# Editing a minibinder against a Methylobacterium lysozyme

The starting design is a 68-residue minibinder that meets its target, a lysozyme from an unclassified Methylobacterium, through helix 1, the following loop, helix 3 and the tail.

Target: MQTSRSGILFIACREALVLTAYADGPHPSIGFGSNNPKLKVGDKITAKAAFDLLKDDIAKRESVLNKALKVPVTQQVWDACMSLHFNTGSRYIWDVVKLINAGDIEGAANLFPECDRNLAGEQKTGLHKRRLLEQTMFRSGEYGALDPIPYWPGDPRTTRMQQYYVQEGDLDV

Starting binder: VITREDVEILDELVDRLFLEGDDEFAEFDPTDEESLTKIFEAISPHFPGYDDKDETIAALRRYFRIGR

The binder's Phe18, Phe28 and Pro30 gather around the target's Trp94, while its Asp15, Asp23 and Asp29 pair with the target's Arg61, Lys67 and Lys98. All structures and binding effects here come from computation, not experiment. Each mutant is made from, and compared with, the best design so far, called the working design.

## Phe18→His

Binder Phe18, in helix 1, rests against the target's Ser90 and Trp94. What happens with histidine there?

The mutant is predicted to bind far worse, with no reliable placement on the target. A smaller, more polar ring probably suits the tryptophan surface poorly.

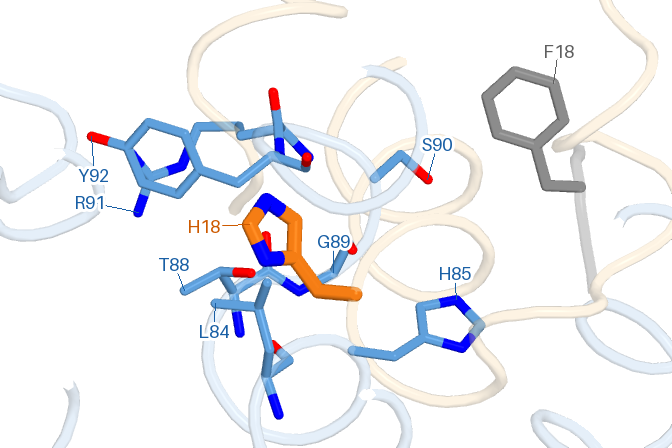
Phe18→His overlaid on the earlier pose near target Gly89, Ser90 and Arg91, with the old side chain gray, the new orange and the target blue. Here and below, any dashes link polar atoms that lie close in one sampled model; some don't hold up in repeat predictions, and the text doesn't count them.

## Ser44→Ala

Binder Ser44, in helix 2, has no lasting target contact. How does alanine compare?

It outperforms serine in silico and joins the working design. Alanine makes no steady contact either, but may stabilize the helix.

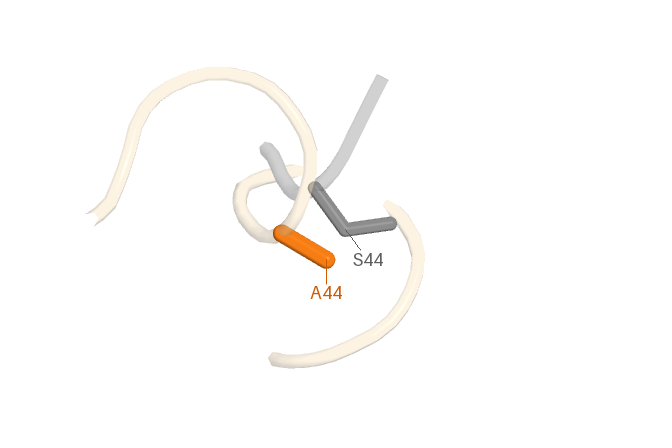
Ser44→Ala, with no target residue near enough to draw.

## Val7→Thr + Asp15→Arg + Phe28→Ala

Binder Val7 touches target Leu119, loop residue Phe28 touches target Trp94, and Asp15 bonds with target Arg61 and Ser90. What follows from replacing all three?

Predicted affinity decreases sharply, and the pose becomes uncertain. Arginine facing arginine and lost nonpolar surface are both plausible causes.

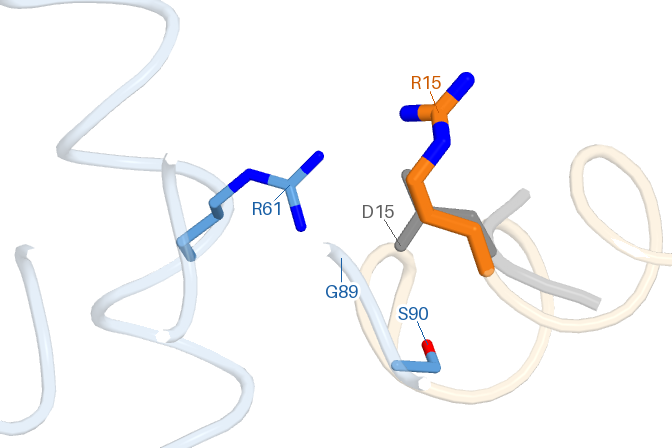
Asp15→Arg overlaid on the earlier pose beside target Arg61, Gly89 and Ser90.

## Phe18→Met

How does flexible, nonpolar methionine compare with the ring against the target's Ser90 and Trp94?

It brings a large predicted loss and no dependable pose. Hydrophobicity alone seems insufficient here.

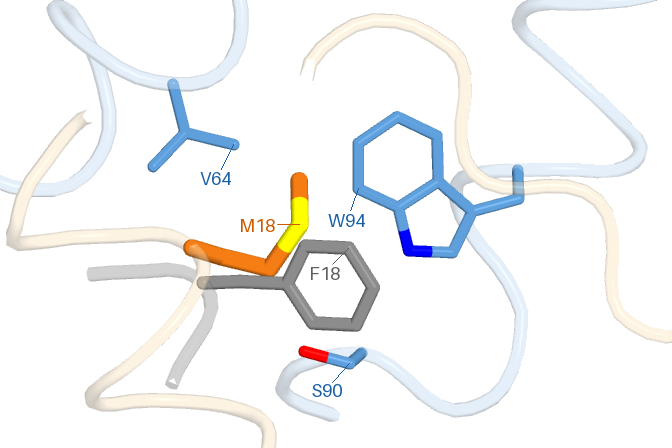
Phe18→Met overlaid on the earlier pose with target Val64, Ser90 and Trp94.

## Phe18→Leu + Arg68→His

Binder Phe18 meets target Ser90 and Trp94, and the terminal Arg68 forms a salt bridge with target Asp95. What do leucine and histidine do?

The pair underperforms badly in silico. Leu18 keeps target Trp94 but loses Ser90, and His68 only grazes Asp95; either change could be responsible.

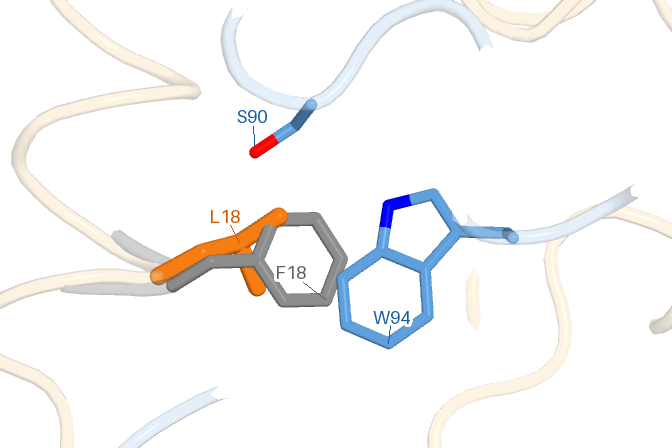
Phe18→Leu beside target Ser90 and Trp94.

## Leu19→Ile + Arg68→Ile

Binder Leu19, in helix 1, lies against target Lys60 and Arg61, while Arg68 pairs with target Asp95. What if both become isoleucine?

This is expected to reduce affinity greatly, and no clear pose emerges. Isoleucine cannot form the salt bridge, and its branching may fit helix 1 less well.

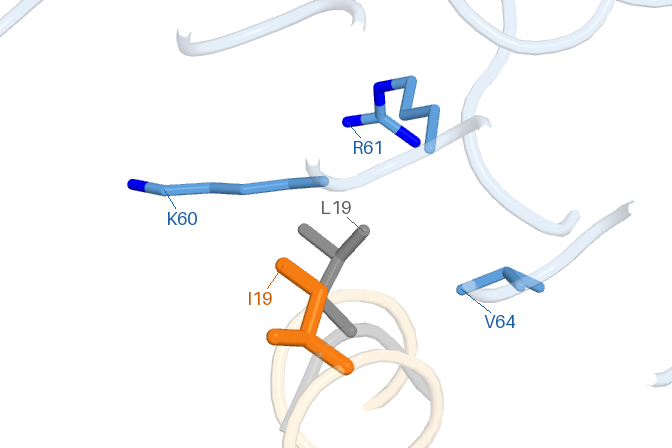
Leu19→Ile overlaid on the earlier pose near target Lys60, Arg61 and Val64.

## Val14→Met + Asp29→Ala

Binder Val14, in helix 1, brushes target Ser90, and loop residue Asp29 pairs with target Lys98. How does this mutant fare?

It is predicted to bind much worse, and its placement is unresolved. Alanine removes a charge pair, while methionine may crowd the interface.

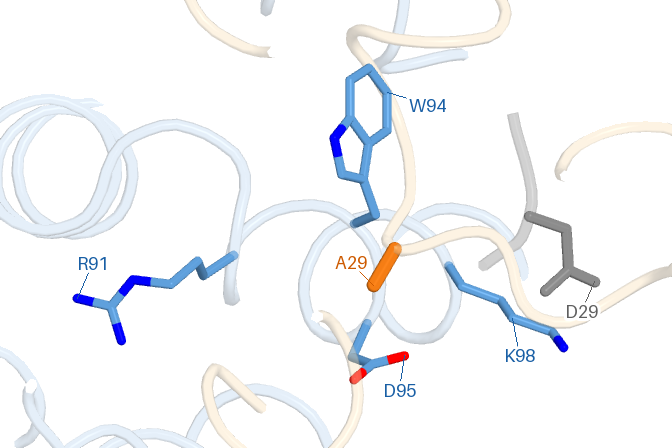
Asp29→Ala overlaid on the earlier pose with target Arg91, Trp94, Asp95 and Lys98.

## Phe18→Met + Tyr63→Phe + Ile66→Ala

Binder Phe18 meets target Ser90 and Trp94, and Tyr63 in helix 3 meets target Arg91. The tail's Ile66 touches target Leu119 and hydrogen-bonds through its backbone to target Tyr92. What does the triple edit do?

A steep predicted loss follows, without a trustworthy pose. Phe18→Met does this alone, so little can be inferred about the other edits.

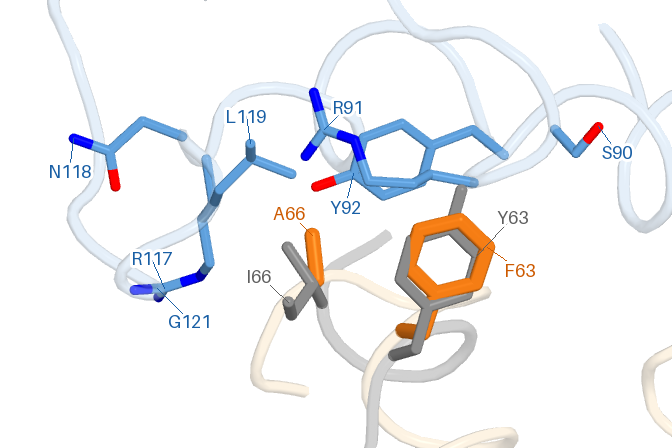
Ile66→Ala and Tyr63→Phe near target Arg91, Tyr92 and Leu119.

## Glu8→Arg

Binder Glu8, in helix 1, lightly touches target Leu119. What does reversing its charge do?

Predicted affinity falls steeply, and the binder finds no settled position. That faint contact does not explain it, though added positive charge may disfavor this largely basic site.

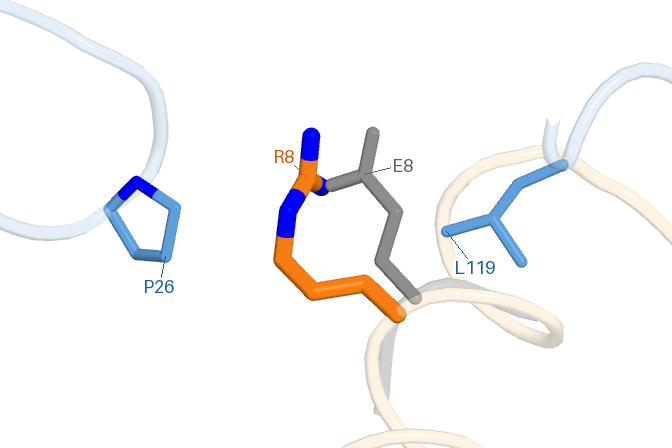
Glu8→Arg overlaid on the earlier pose near target Pro26 and Leu119.

## Glu12→Arg + Ile66→Gly

Binder Glu12, in helix 1, has no steady contact in the working design; Ile66 meets target Tyr92 and Leu119. How do arginine and glycine fare?

Together they give a predicted gain and are kept. Arg12 grazes target Pro26, Gly66 skims target Tyr92 and nearby residues, and binder Arg68 now touches target Arg117 despite their like charges. Glycine may let the tail resettle, but neither edit is isolated.

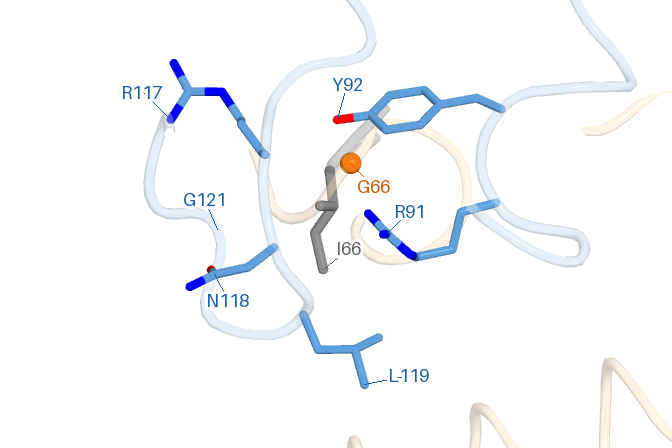
Ile66→Gly with target Arg91, Tyr92, Arg117 and Leu119.

## Phe18→Asn

What happens when asparagine takes the ring's place against target Ser90 and Trp94?

The mutant heavily underperforms in silico, with no credible pose. Like histidine and methionine, asparagine probably cannot supply a broad, flat, nonpolar face.

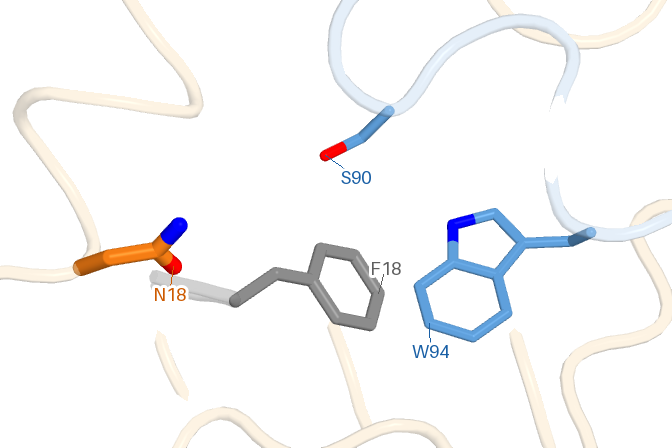
Phe18→Asn overlaid on the earlier pose beside target Ser90 and Trp94.

## Val7→Leu + Thr31→Asp

Binder Val7, in helix 1, now only brushes target Leu119, and loop residue Thr31 just reaches target Lys98. What do these replacements bring?

They are expected to enhance affinity, and both carry forward. Leu7 rests against target Leu119, and Asp31 forms a salt bridge with target Lys98, though it also nears the like-charged Asp95. Binder Gly66 gains a backbone hydrogen bond to target Tyr92, and Arg68 leaves target Arg117. Longer reach and charge pairing may both help.

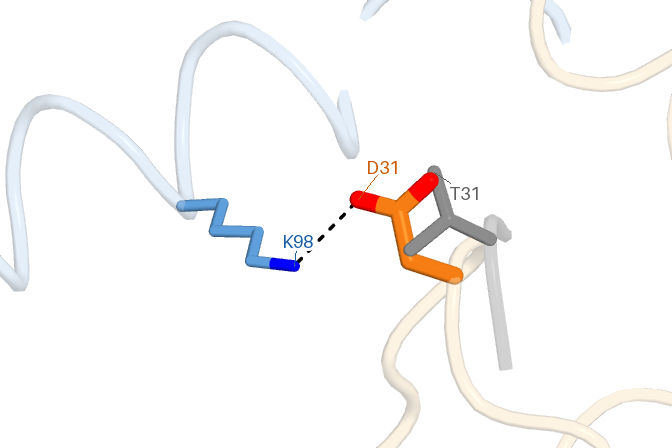
Thr31→Asp beside target Lys98.

## Arg4→Leu

Binder Arg4, early in helix 1, forms a salt bridge with target Glu122. How does leucine compare?

Predicted affinity is essentially unchanged, so the working design stands. Leucine contacts target Leu119 and Ala120, perhaps offsetting the lost bridge.

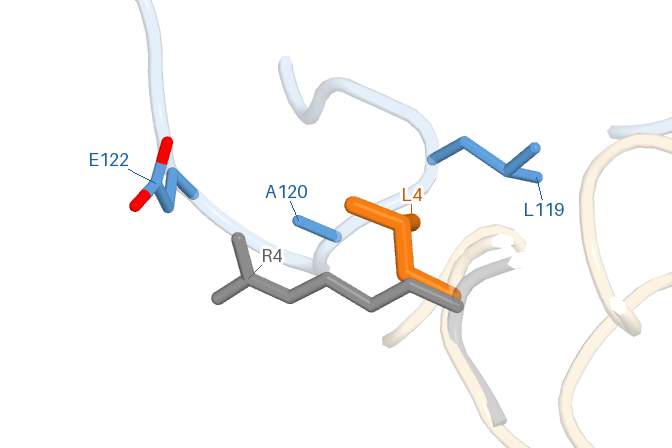
Arg4→Leu near target Leu119, Ala120 and Glu122.

## Arg4→Leu + Asp22→Pro + Glu27→Asp

Binder Arg4 pairs with target Glu122. In the loop, Asp22 has no stable contact and Glu27 pairs with target Lys70. What does this combination do?

It is predicted to bind better and becomes the working design. Leu4 touches target Ala120, Pro22 meets target Ser63 and Val64, and Asp27 keeps the bridge. Binder Asp23 and Ala26 also settle against target Lys67. Since Arg4→Leu alone is neutral, the loop edits likely matter, perhaps through proline's rigidity and added contact.

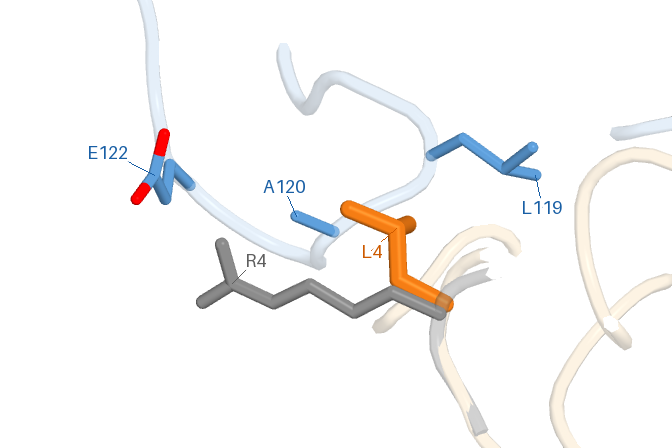
Arg4→Leu in the triple mutant, with target Leu119, Ala120 and Glu122.

## Val14→Trp + Tyr63→Met + Arg68→Ala

Binder Val14 grazes target Ser90, and Tyr63 spans target Ser90, Arg91 and Leu119. Binder Arg68 lies against target Tyr92 and bridges to Asp95 and Glu114. What if all three change?

The predicted loss is large, and the pose is doubtful. Added bulk, a missing ring and lost salt bridges could each contribute.

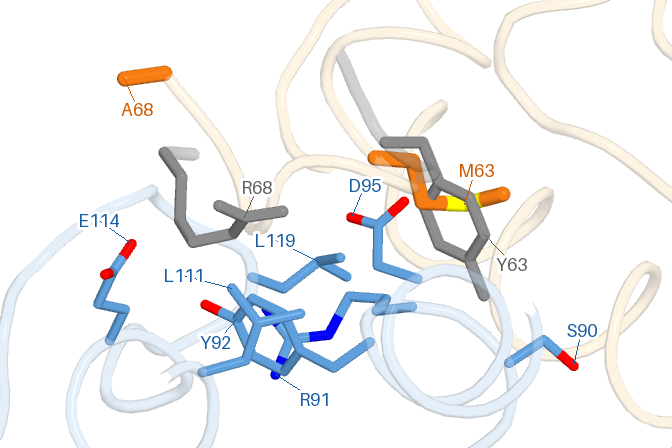
Arg68→Ala and Tyr63→Met overlaid on the earlier pose near target Arg91, Tyr92, Asp95 and Glu114.

## Ala58→Glu

Binder Ala58, in helix 3, makes no regular target contact. What does glutamate do?

The mutant performs about the same in silico and is not kept. Glutamate also stays clear of the target, which likely explains why.

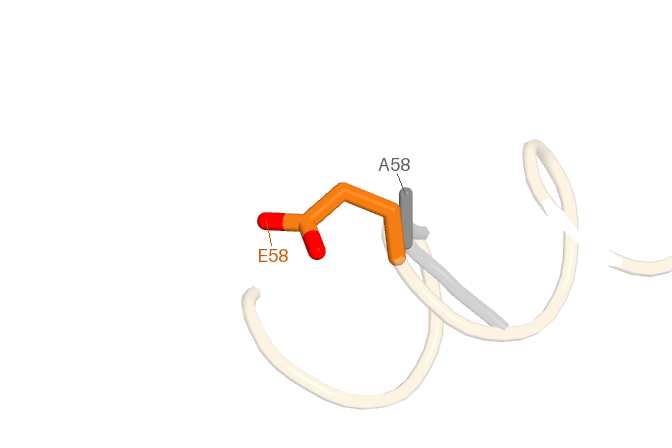
Ala58→Glu, with no target residue close enough to show.

## Glu8→Lys + Tyr63→Pro

Binder Glu8 now rests on target Leu119, and Tyr63 meets target Ser90, Arg91 and Leu119. How do lysine and proline fare?

Predicted affinity decreases greatly. Lys8 still touches target Leu119, but Pro63 keeps only Arg91. The binder's tail loses its contacts with target Tyr92 and its bridge to Asp95. Proline may distort helix 3, though the charge reversal could also hurt.

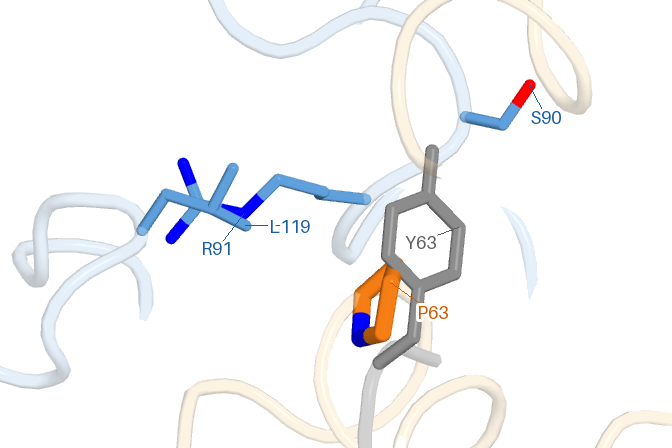
Tyr63→Pro with target Ser90, Arg91 and Leu119.

## The resulting design

The overall best carries Arg4→Leu + Val7→Leu + Glu12→Arg + Asp22→Pro + Glu27→Asp + Thr31→Asp + Ser44→Ala + Ile66→Gly. It is predicted to bind far better than the start, with a confidently modelled interface.

Final binder: VITLEDLEILDRLVDRLFLEGPDEFADFDPDDEESLTKIFEAIAPHFPGYDDKDETIAALRRYFRGGR

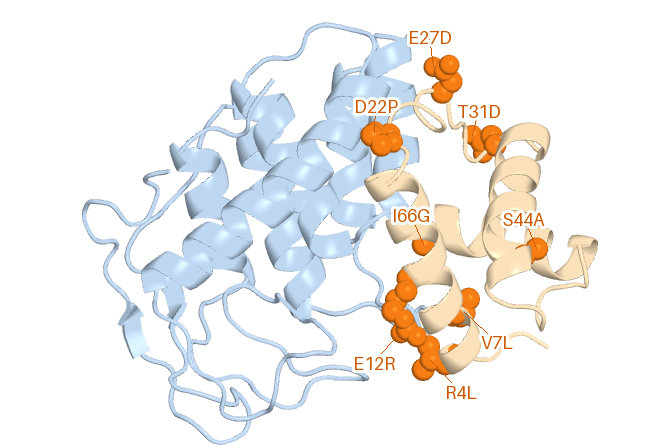
The final complex, with the target pale blue, the binder pale orange and changed side chains as orange spheres.

## What this target wants

The predictions most clearly favor phenylalanine at binder position 18, against target Val64, Ser90 and Trp94. Binder Phe28, Pro30 and Phe64 add nonpolar surface around that tryptophan.

The favored design places acids at binder positions 15, 23, 27, 29 and 31, facing target Arg61, Lys67, Lys70 and Lys98, and keeps Arg68 for target Asp95 and Glu114. It also uses Leu7 and Tyr63 against target Leu119, Leu19 against target Lys60 and Arg61, proline in the loop at 22 and glycine in the tail at 66. Support for these comes from contacts and combined edits, so it is less direct. Away from the interface, alanine is favored over serine at 44.

The predictions argue against replacing binder Phe18 or putting positive charge at position 8. More tentatively, they disfavor enlarging binder Val14, removing the salt bridges of Asp15, Asp29 or Arg68, and placing proline at 63.